User: The target is a DUF2147 domain-containing protein.

Target sequence: MKRLTTLLATATLTGLLSTTAMAASLNGTQWQSVDDKTKEKKAVIKMTESNGVVTGTIIKLNDASQAKEVCSKCEGSLKNKPIVGLPILTKLKADGSNSWSGGDLVDPESGKVYGGTVKLSEDGKTLKLTGNVKGMPFLKRSQTWTRVK

Starting minibinder: SKAKEALYKFIEKILEEIKKQIEEAEREREENPDDEEIVAEAEALIAALKSIAAYLFFKYLPGPIGSSPLNQ

Co-folded model of the target and the binder:
């Protein structure tokens, strides 16, 4: 009994280190979005983290002819801001080892704000983005982004 | 295209009206919690409205970030 208790205590300490090591970070990562139907590359999004909050910002539009477009339909502080540099994912907070939720997702074309959730794959190579209509969370759609850096 | 943009705006207006009707039914249920018939009718209406909204959203509207002209 005490020998098993000592092994469980050692495993508990190892488990605490493993639990800490399982917390993934999105900070500094870059992700390629694509059109789900055509598979065309759309934008590169850079994730940054500050005070436990993750922000996703468009750093590149793959269609160079749109490089200087602005968010004309955005509301508030984002209205008429350049789409390159736009914080399209905000307020994300970790809610699990590879999951972030409670976020806002801005669609630059319509200016609409969705609820946002992000899930990192176990291999760290893909990010599942889920957007939902605010006030109707059963209306949701997901996209998969691939890691660039 | 202008036709695709007009369709999206029309569908979004319908979704907003559906949201209002869901909120009204929820209010009716909450204001009459002991009336089993009102609660049952409100919940049936909410479920039907949610199903209609889901059909319209998934059939006609683009996904997040994929709303560029090439995605429409």
């Amino acid at each position: 009994m005490k020998r098993l208790t000592t092994l469980l205590a050692t495993a508990t300490l190892t488990g605490l280190l493993s639990t800490t090591a399982m917390a993934a970070s999105l900070n500094g990562t870059q992700w390629q979005s694509v059109d789900d139907k055509t598979k065309e590359k759309k934008a590169v999004i850079k994730m940054t983290e500050s005070n436990g909050v993750v922000t996703g910002t468009i750093i590149k539009l793959n269609d160079a002819s749109q490089a200087k477009e602005v968010c004309s339909k955005c509301e508030g502080s984002l209205k008429n801001k350049p789409i390159v540099g736009l914080p399209i994912l905000t307020k994300l907070k970790a809610d699990g080892s590879n999951s972030w939720s409670g976020g806002d997702l801005v669609d630059p074309e319509s200016g609409k704000v969705y609820g946002g959730t992000v899930k990192l794959s176990e291999d760290g190579k893909t990010l599942k983005l889920t957007g939902n209509v605010k006030g109707m969370p059963f209306l949701k759609r997901s996209q998969t982004w691939t890691r660039v850096k | 295209s202008k036709a695709k943009e007009a369709l999206y705006k029309f569908i979004e207006k319908i979704l907003e009206e559906i949201k209002k009707q869901i909120e009204e039914a929820e209010r009716e249920r909450e204001e009459n919690p002991d009336d089993e018939e009102i609660v049952a009718e409100a919940e049936a209406l909410i479920a039907a409205l949610k199903s209609i909204a889901a059909y319209l959203f998934f059939k006609y509207l683009p996904g997040p970030i994929g709303s560029s002209p090439l995605n429409q």

Advisor: All structures and binding effects discussed here are computed predictions, not measurements.

User: What does S67H do to the binder?

Advisor: Predicted binding is about the same, so the start remains the reference. The loop serine has no stable target contact. Histidine hydrogen-bonds to target R141, but the binder shifts and its F57 and L61 lose their backbone hydrogen bonds to that arginine, possibly cancelling the gain.

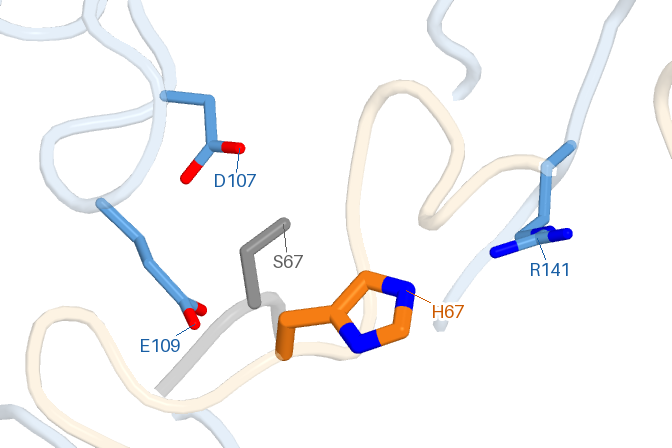
S67H, with the old side chain gray, the new one orange, and target D107, E109 and R141 blue. Dashes in these pictures mark polar contacts in a single prediction; the text counts only contacts that most of the models share.

User: And F57I/L61D/L70E?

Advisor: This mutant is predicted to bind far worse. In the reference, F57 on helix 2 rests against target V133, L139 and R141, while the binder's L61 backbone bonds to R141 and its L70 grazes target K42. The mutant cannot be placed reliably, and no single mutation can be blamed.

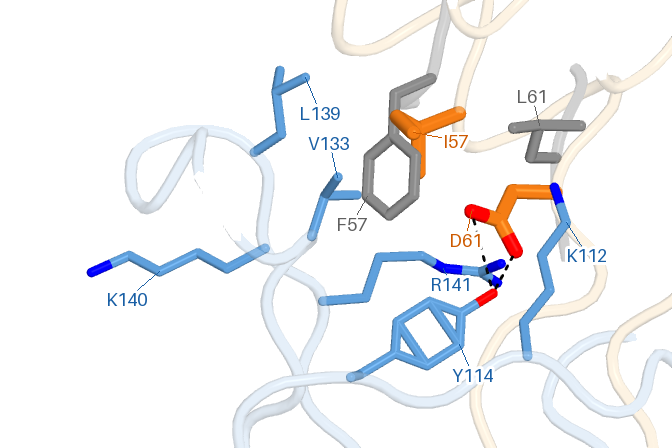
F57I and L61D with target K112, Y114, V133, L139, K140 and R141.

User: What about I65F?

Advisor: The modelled interface improves, making this the reference. Isoleucine in the binder's loop packs only against target L105, whereas phenylalanine also reaches L129, R141, S142 and Q143. The larger ring probably covers these strands more fully, outweighing a backbone hydrogen bond that binder F57 loses as the pose shifts.

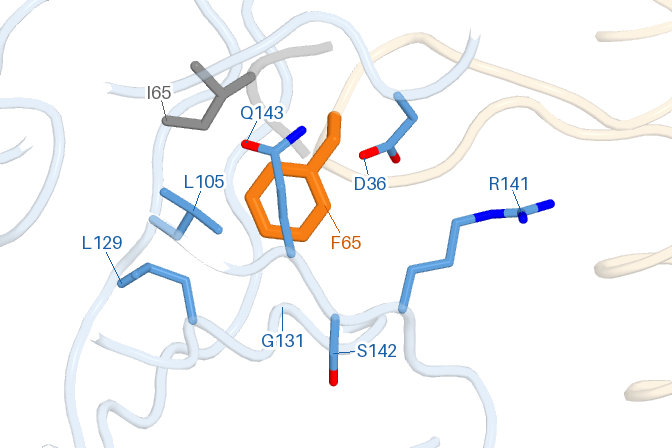
I65F with target L105, L129, R141, S142 and Q143.

User: How does K19Y/P62Q/F65Y fare?

Advisor: Predicted binding is much weaker. In the reference, K19 touches target M136, P62 brushes target R141, and F65 lies against the strands. A tyrosine hydroxyl might be unwelcome beside the target's leucines, but with three mutations and no reliable pose, that is conjecture.

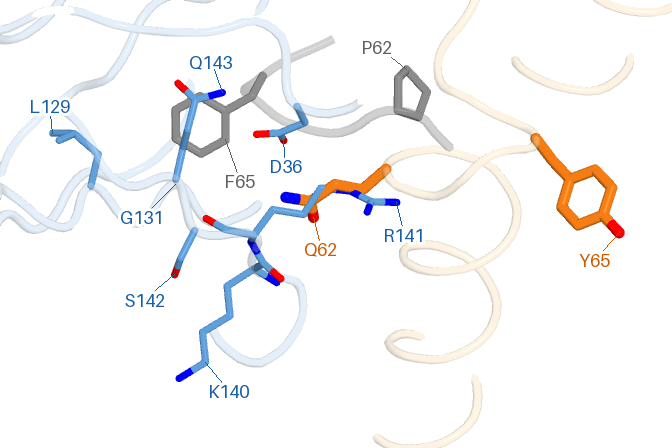
F65Y and P62Q laid onto the reference pose, with target L129, R141, S142 and Q143.

User: And L61E/F65V/P69E?

Advisor: It is predicted to destabilize the complex greatly, leaving no dependable pose. Binder L61 and P69 only skim the target beforehand. Valine may be too short to replace F65's packing, though the new negative charges could also matter.

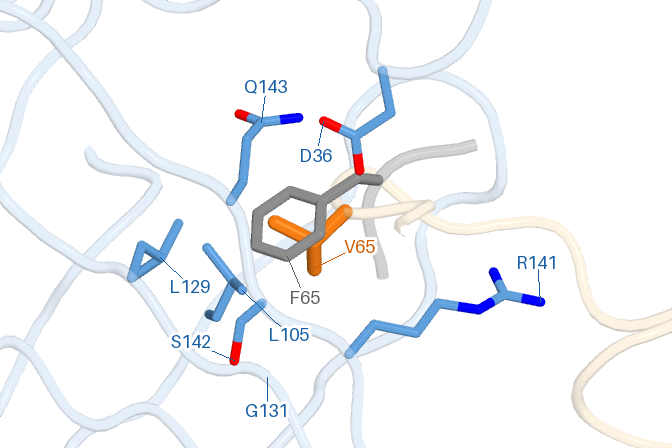
F65V with target L105, L129, R141, S142 and Q143.

User: What happens with G63Y?

Advisor: The modelled interaction is essentially as strong as before. The loop glycine scarcely meets the target, while tyrosine bonds to the backbone of target R141 and packs against R141 and Q143. Nearby binder residues gain some contacts and lose others, including that of F65 with target L105, suggesting an even trade.

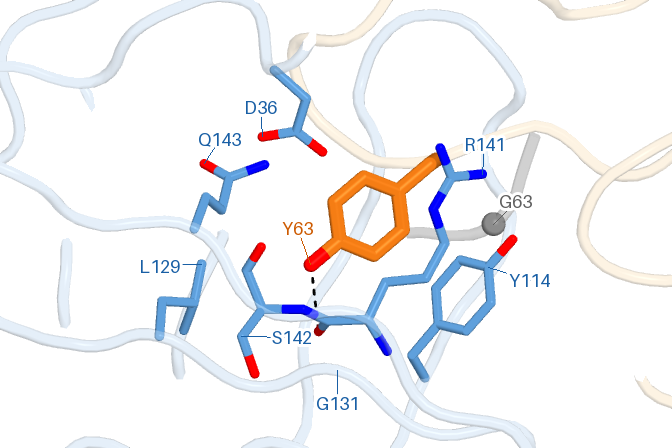
G63Y with target Y114, R141, S142 and Q143.

User: And G66R?

Advisor: Predicted binding hardly changes. Glycine lightly touches target D107 and E109, whereas arginine lies against target R141, where repulsion may offset the added packing. Binder S67 gains a hydrogen bond to target E109, while binder A53 loses touch with target L139.

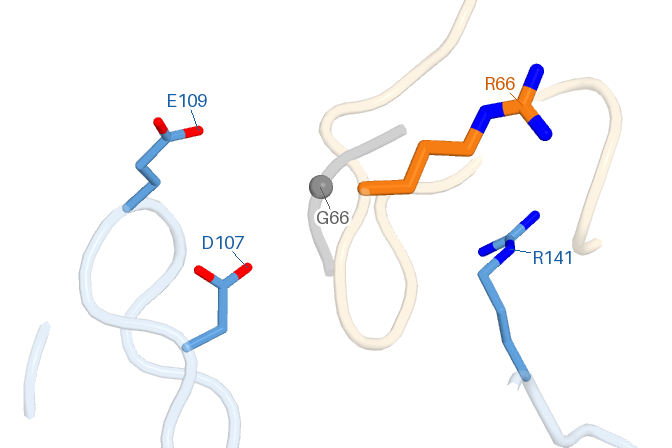
G66R with target D107, E109 and R141.

User: What about G63R?

Advisor: This mutant is predicted to bind worse. Unlike glycine, arginine forms a salt bridge with target D36, but it also sits near the target's positive K37 and R141. The pose shifts, and binder P64 leaves target G131. Repulsion and displacement plausibly cost more than the bridge provides.

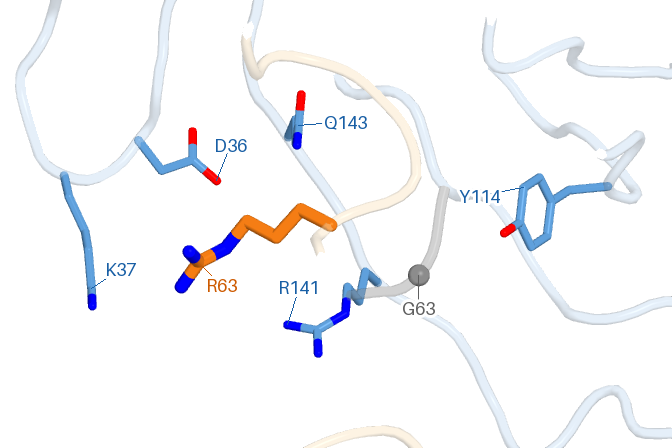
G63R with target D36, K37 and R141.

User: How does F65L/S68D/N71Q compare?

Advisor: Predicted binding is comparable, and the I65F design stays the reference. Leucine keeps most of phenylalanine's partners, trades target R141 for T130, and adds a backbone hydrogen bond to target Q143, so an aromatic ring seems dispensable. Binder position 68 grazes target K37 either way, while position 71 loosens its contact with that lysine.

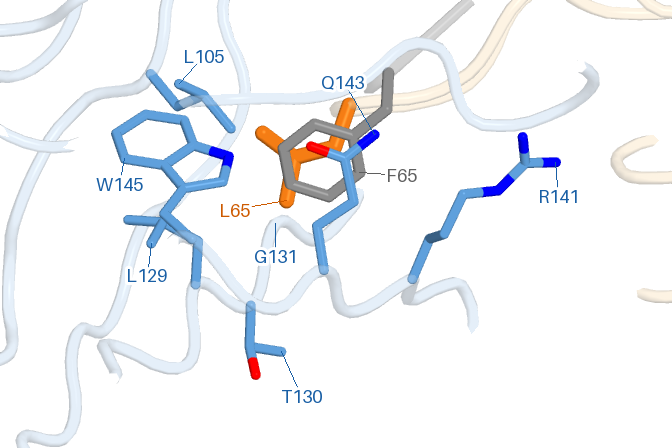
F65L with target L105, L129, T130, R141 and Q143.

User: What does F57L do?

Advisor: The modelled interface deteriorates sharply. Phenylalanine lies against target V133 and L139, and with leucine no trustworthy pose emerges. Since leucine is also hydrophobic, the ring's size or flat shape probably matters in this arrangement.

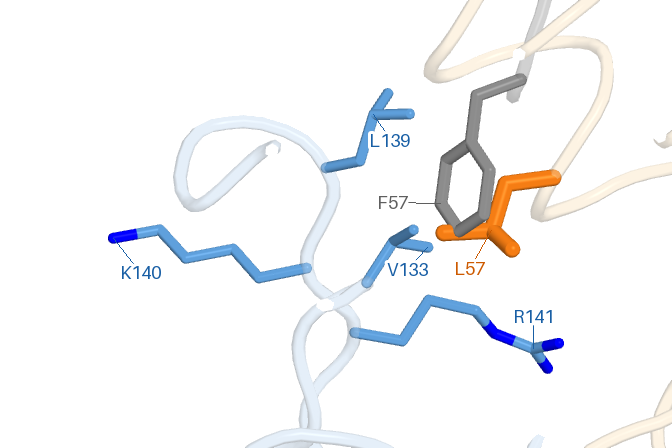
F57L with target V133, L139, K140 and R141.

User: And F57Q/G63F/P64L?

Advisor: It is predicted to bind about equally well, so the reference stands. The binder shifts, and its residue 57 leaves target V133 and L139 for R141. The new F63 spreads across the strands, including target L105, Y114 and G131. Residue 64 exchanges target Y114, G131 and R141 for L105, D107 and Q143, while binder F65 loses target L105 and L129. This repacking may compensate for the missing F57 ring, though the mutations' effects cannot be separated.

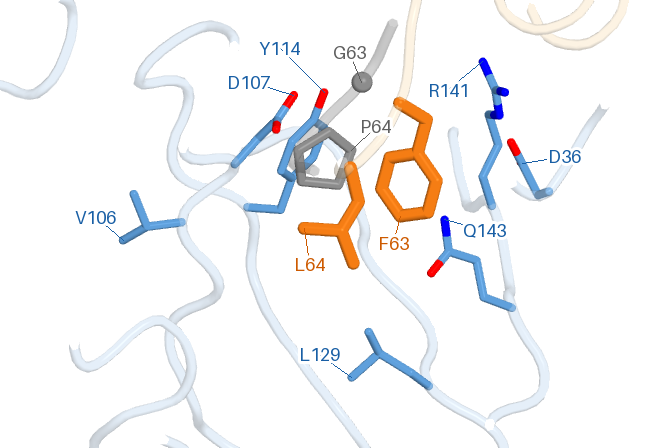
P64L and G63F, with the old binder laid onto the new pose, beside target D107, Y114, R141 and Q143.

User: What about A53P?

Advisor: The modelled interaction gets far weaker. Alanine on helix 2 nestles against target F138 and L139, whereas the mutant has no convincing placement. Proline lacks the backbone hydrogen that a helix relies on and probably distorts this segment.

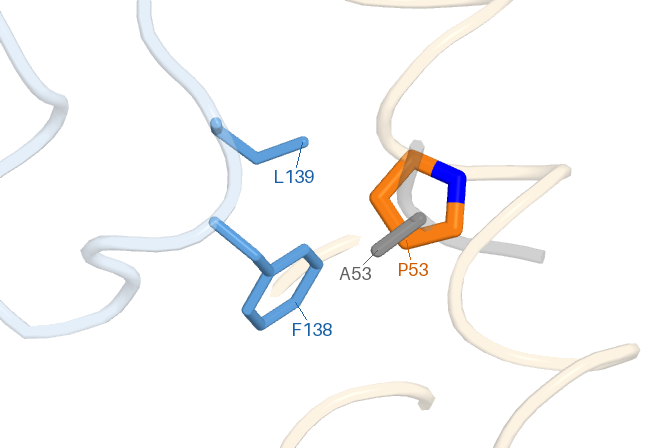
A53P with target F138 and L139.

User: How does K13R/K19R/N71D fare?

Advisor: It is predicted to stabilize the complex and becomes the reference. On helix 1, R19 keeps lysine's contact with target M136 and also reaches G135, while residue 13 makes no lasting contact either way. Binder D71 touches target K37 more lightly than asparagine does. Arginine's broader tip may help against the target loop, but no mutation is tested alone.

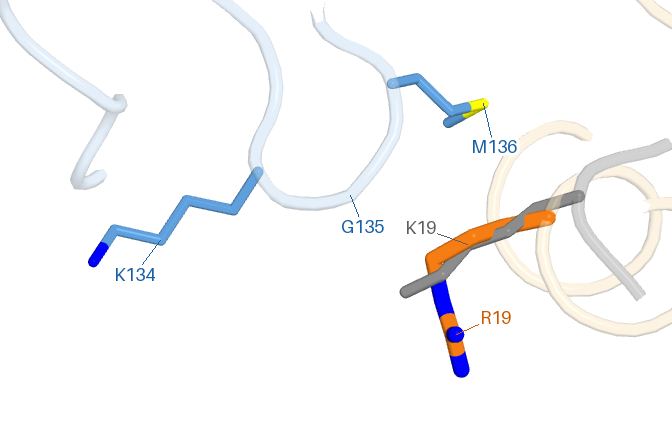
K19R with target K134, G135 and M136.

User: And E12K/S51P/S67H?

Advisor: This mutant is predicted to bind much worse. Binder E12 lies against target K112, so lysine turns opposite charges into like ones. Binder position 51 has no steady target contact, but proline could disturb helix 2. Either might outweigh the hydrogen bonds H67 gains to target D35 and E109.

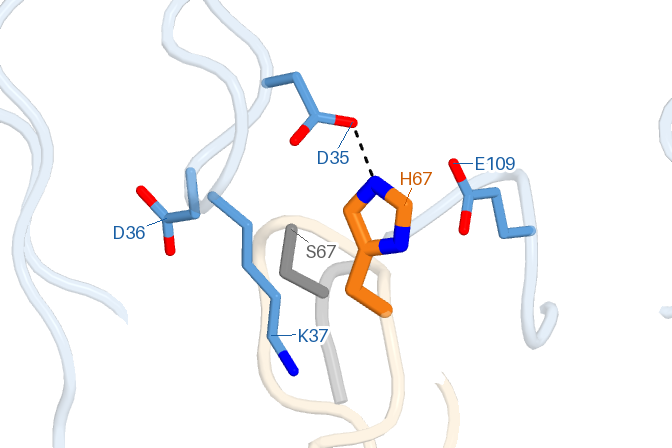
S67H with target D35, D36, K37 and E109.

User: What about S67H alone on this reference?

Advisor: Predicted binding is stronger, and the mutation is carried forward. Serine here already touches target K37, and histidine keeps that contact while adding a hydrogen bond to target D35. In the starting design the same mutation meets target R141 without net benefit, so its value seems to depend on how the loop sits.

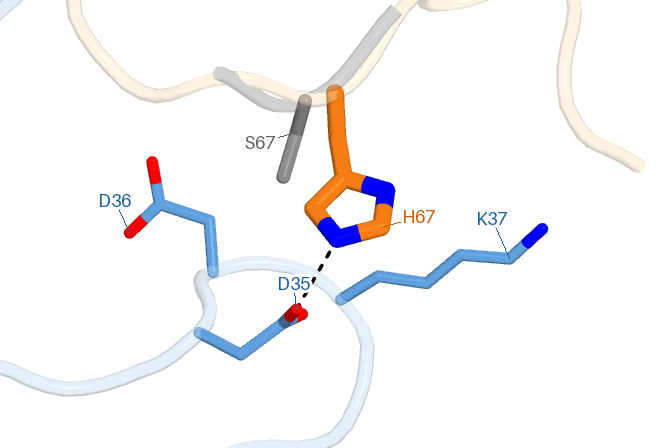
S67H with target D35, D36 and K37.

User: What does G63E do?

Advisor: The modelled interface deteriorates severely. Glycine's backbone hydrogen bond to target R141 gives way to packing, without a salt bridge. Despite some gains elsewhere, binder P64 loses target G131, and binder F65 loses target L129 and R141. A charged side chain here may unseat its neighbors.

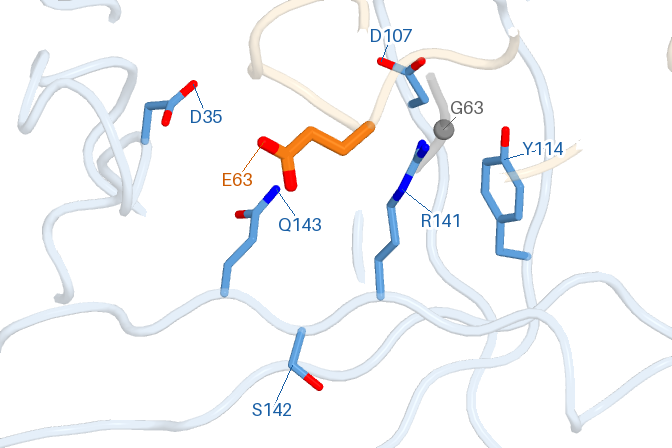
G63E with target D35, D107, Y114, R141 and Q143.

User: Which design is best overall?

Advisor: K13R/K19R/I65F/S67H/N71D, which has a confidently modelled interface and is predicted to bind far better than the start.

Its sequence: SKAKEALYKFIERILEEIRKQIEEAEREREENPDDEEIVAEAEALIAALKSIAAYLFFKYLPGPFGHSPLDQ

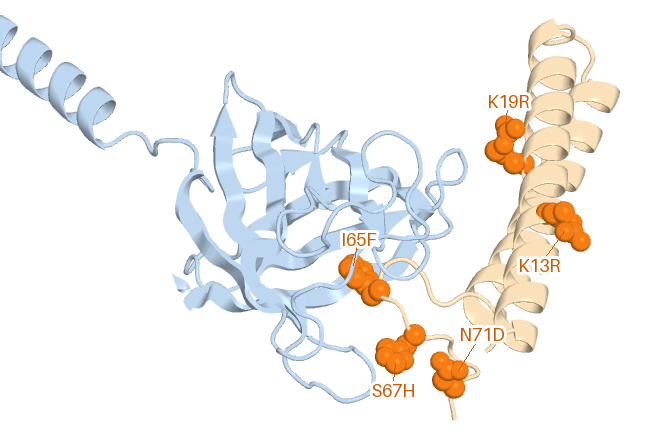
The final complex, with the target pale blue, the binder pale orange, and side chains that differ from the start as orange spheres.

User: What does this target want from a binder?

Advisor: The predictions favor hydrophobic packing at two patches. On the target strands around L105 and L129, they favor phenylalanine at binder position 65, or perhaps leucine, supported by P64. At target V133, F138 and L139, they favor an intact helix bearing a small A53 and an aromatic F57, whose loss is tolerated only alongside a repacked loop.

Around these patches, the best model has binder L61 and G63 making backbone hydrogen bonds to target R141, and binder H67 bonding to target D35. Helix 1 sets R19 against target G135 and M136, and the acidic E5 and E12 beside target K73 and K112.

The predictions disfavor proline in helix 2 and either charge at binder position 63, although aromatic residues are tolerated there. Lysine at 12 and valine or tyrosine at 65 also look unfavorable, but that evidence comes only from combined mutations.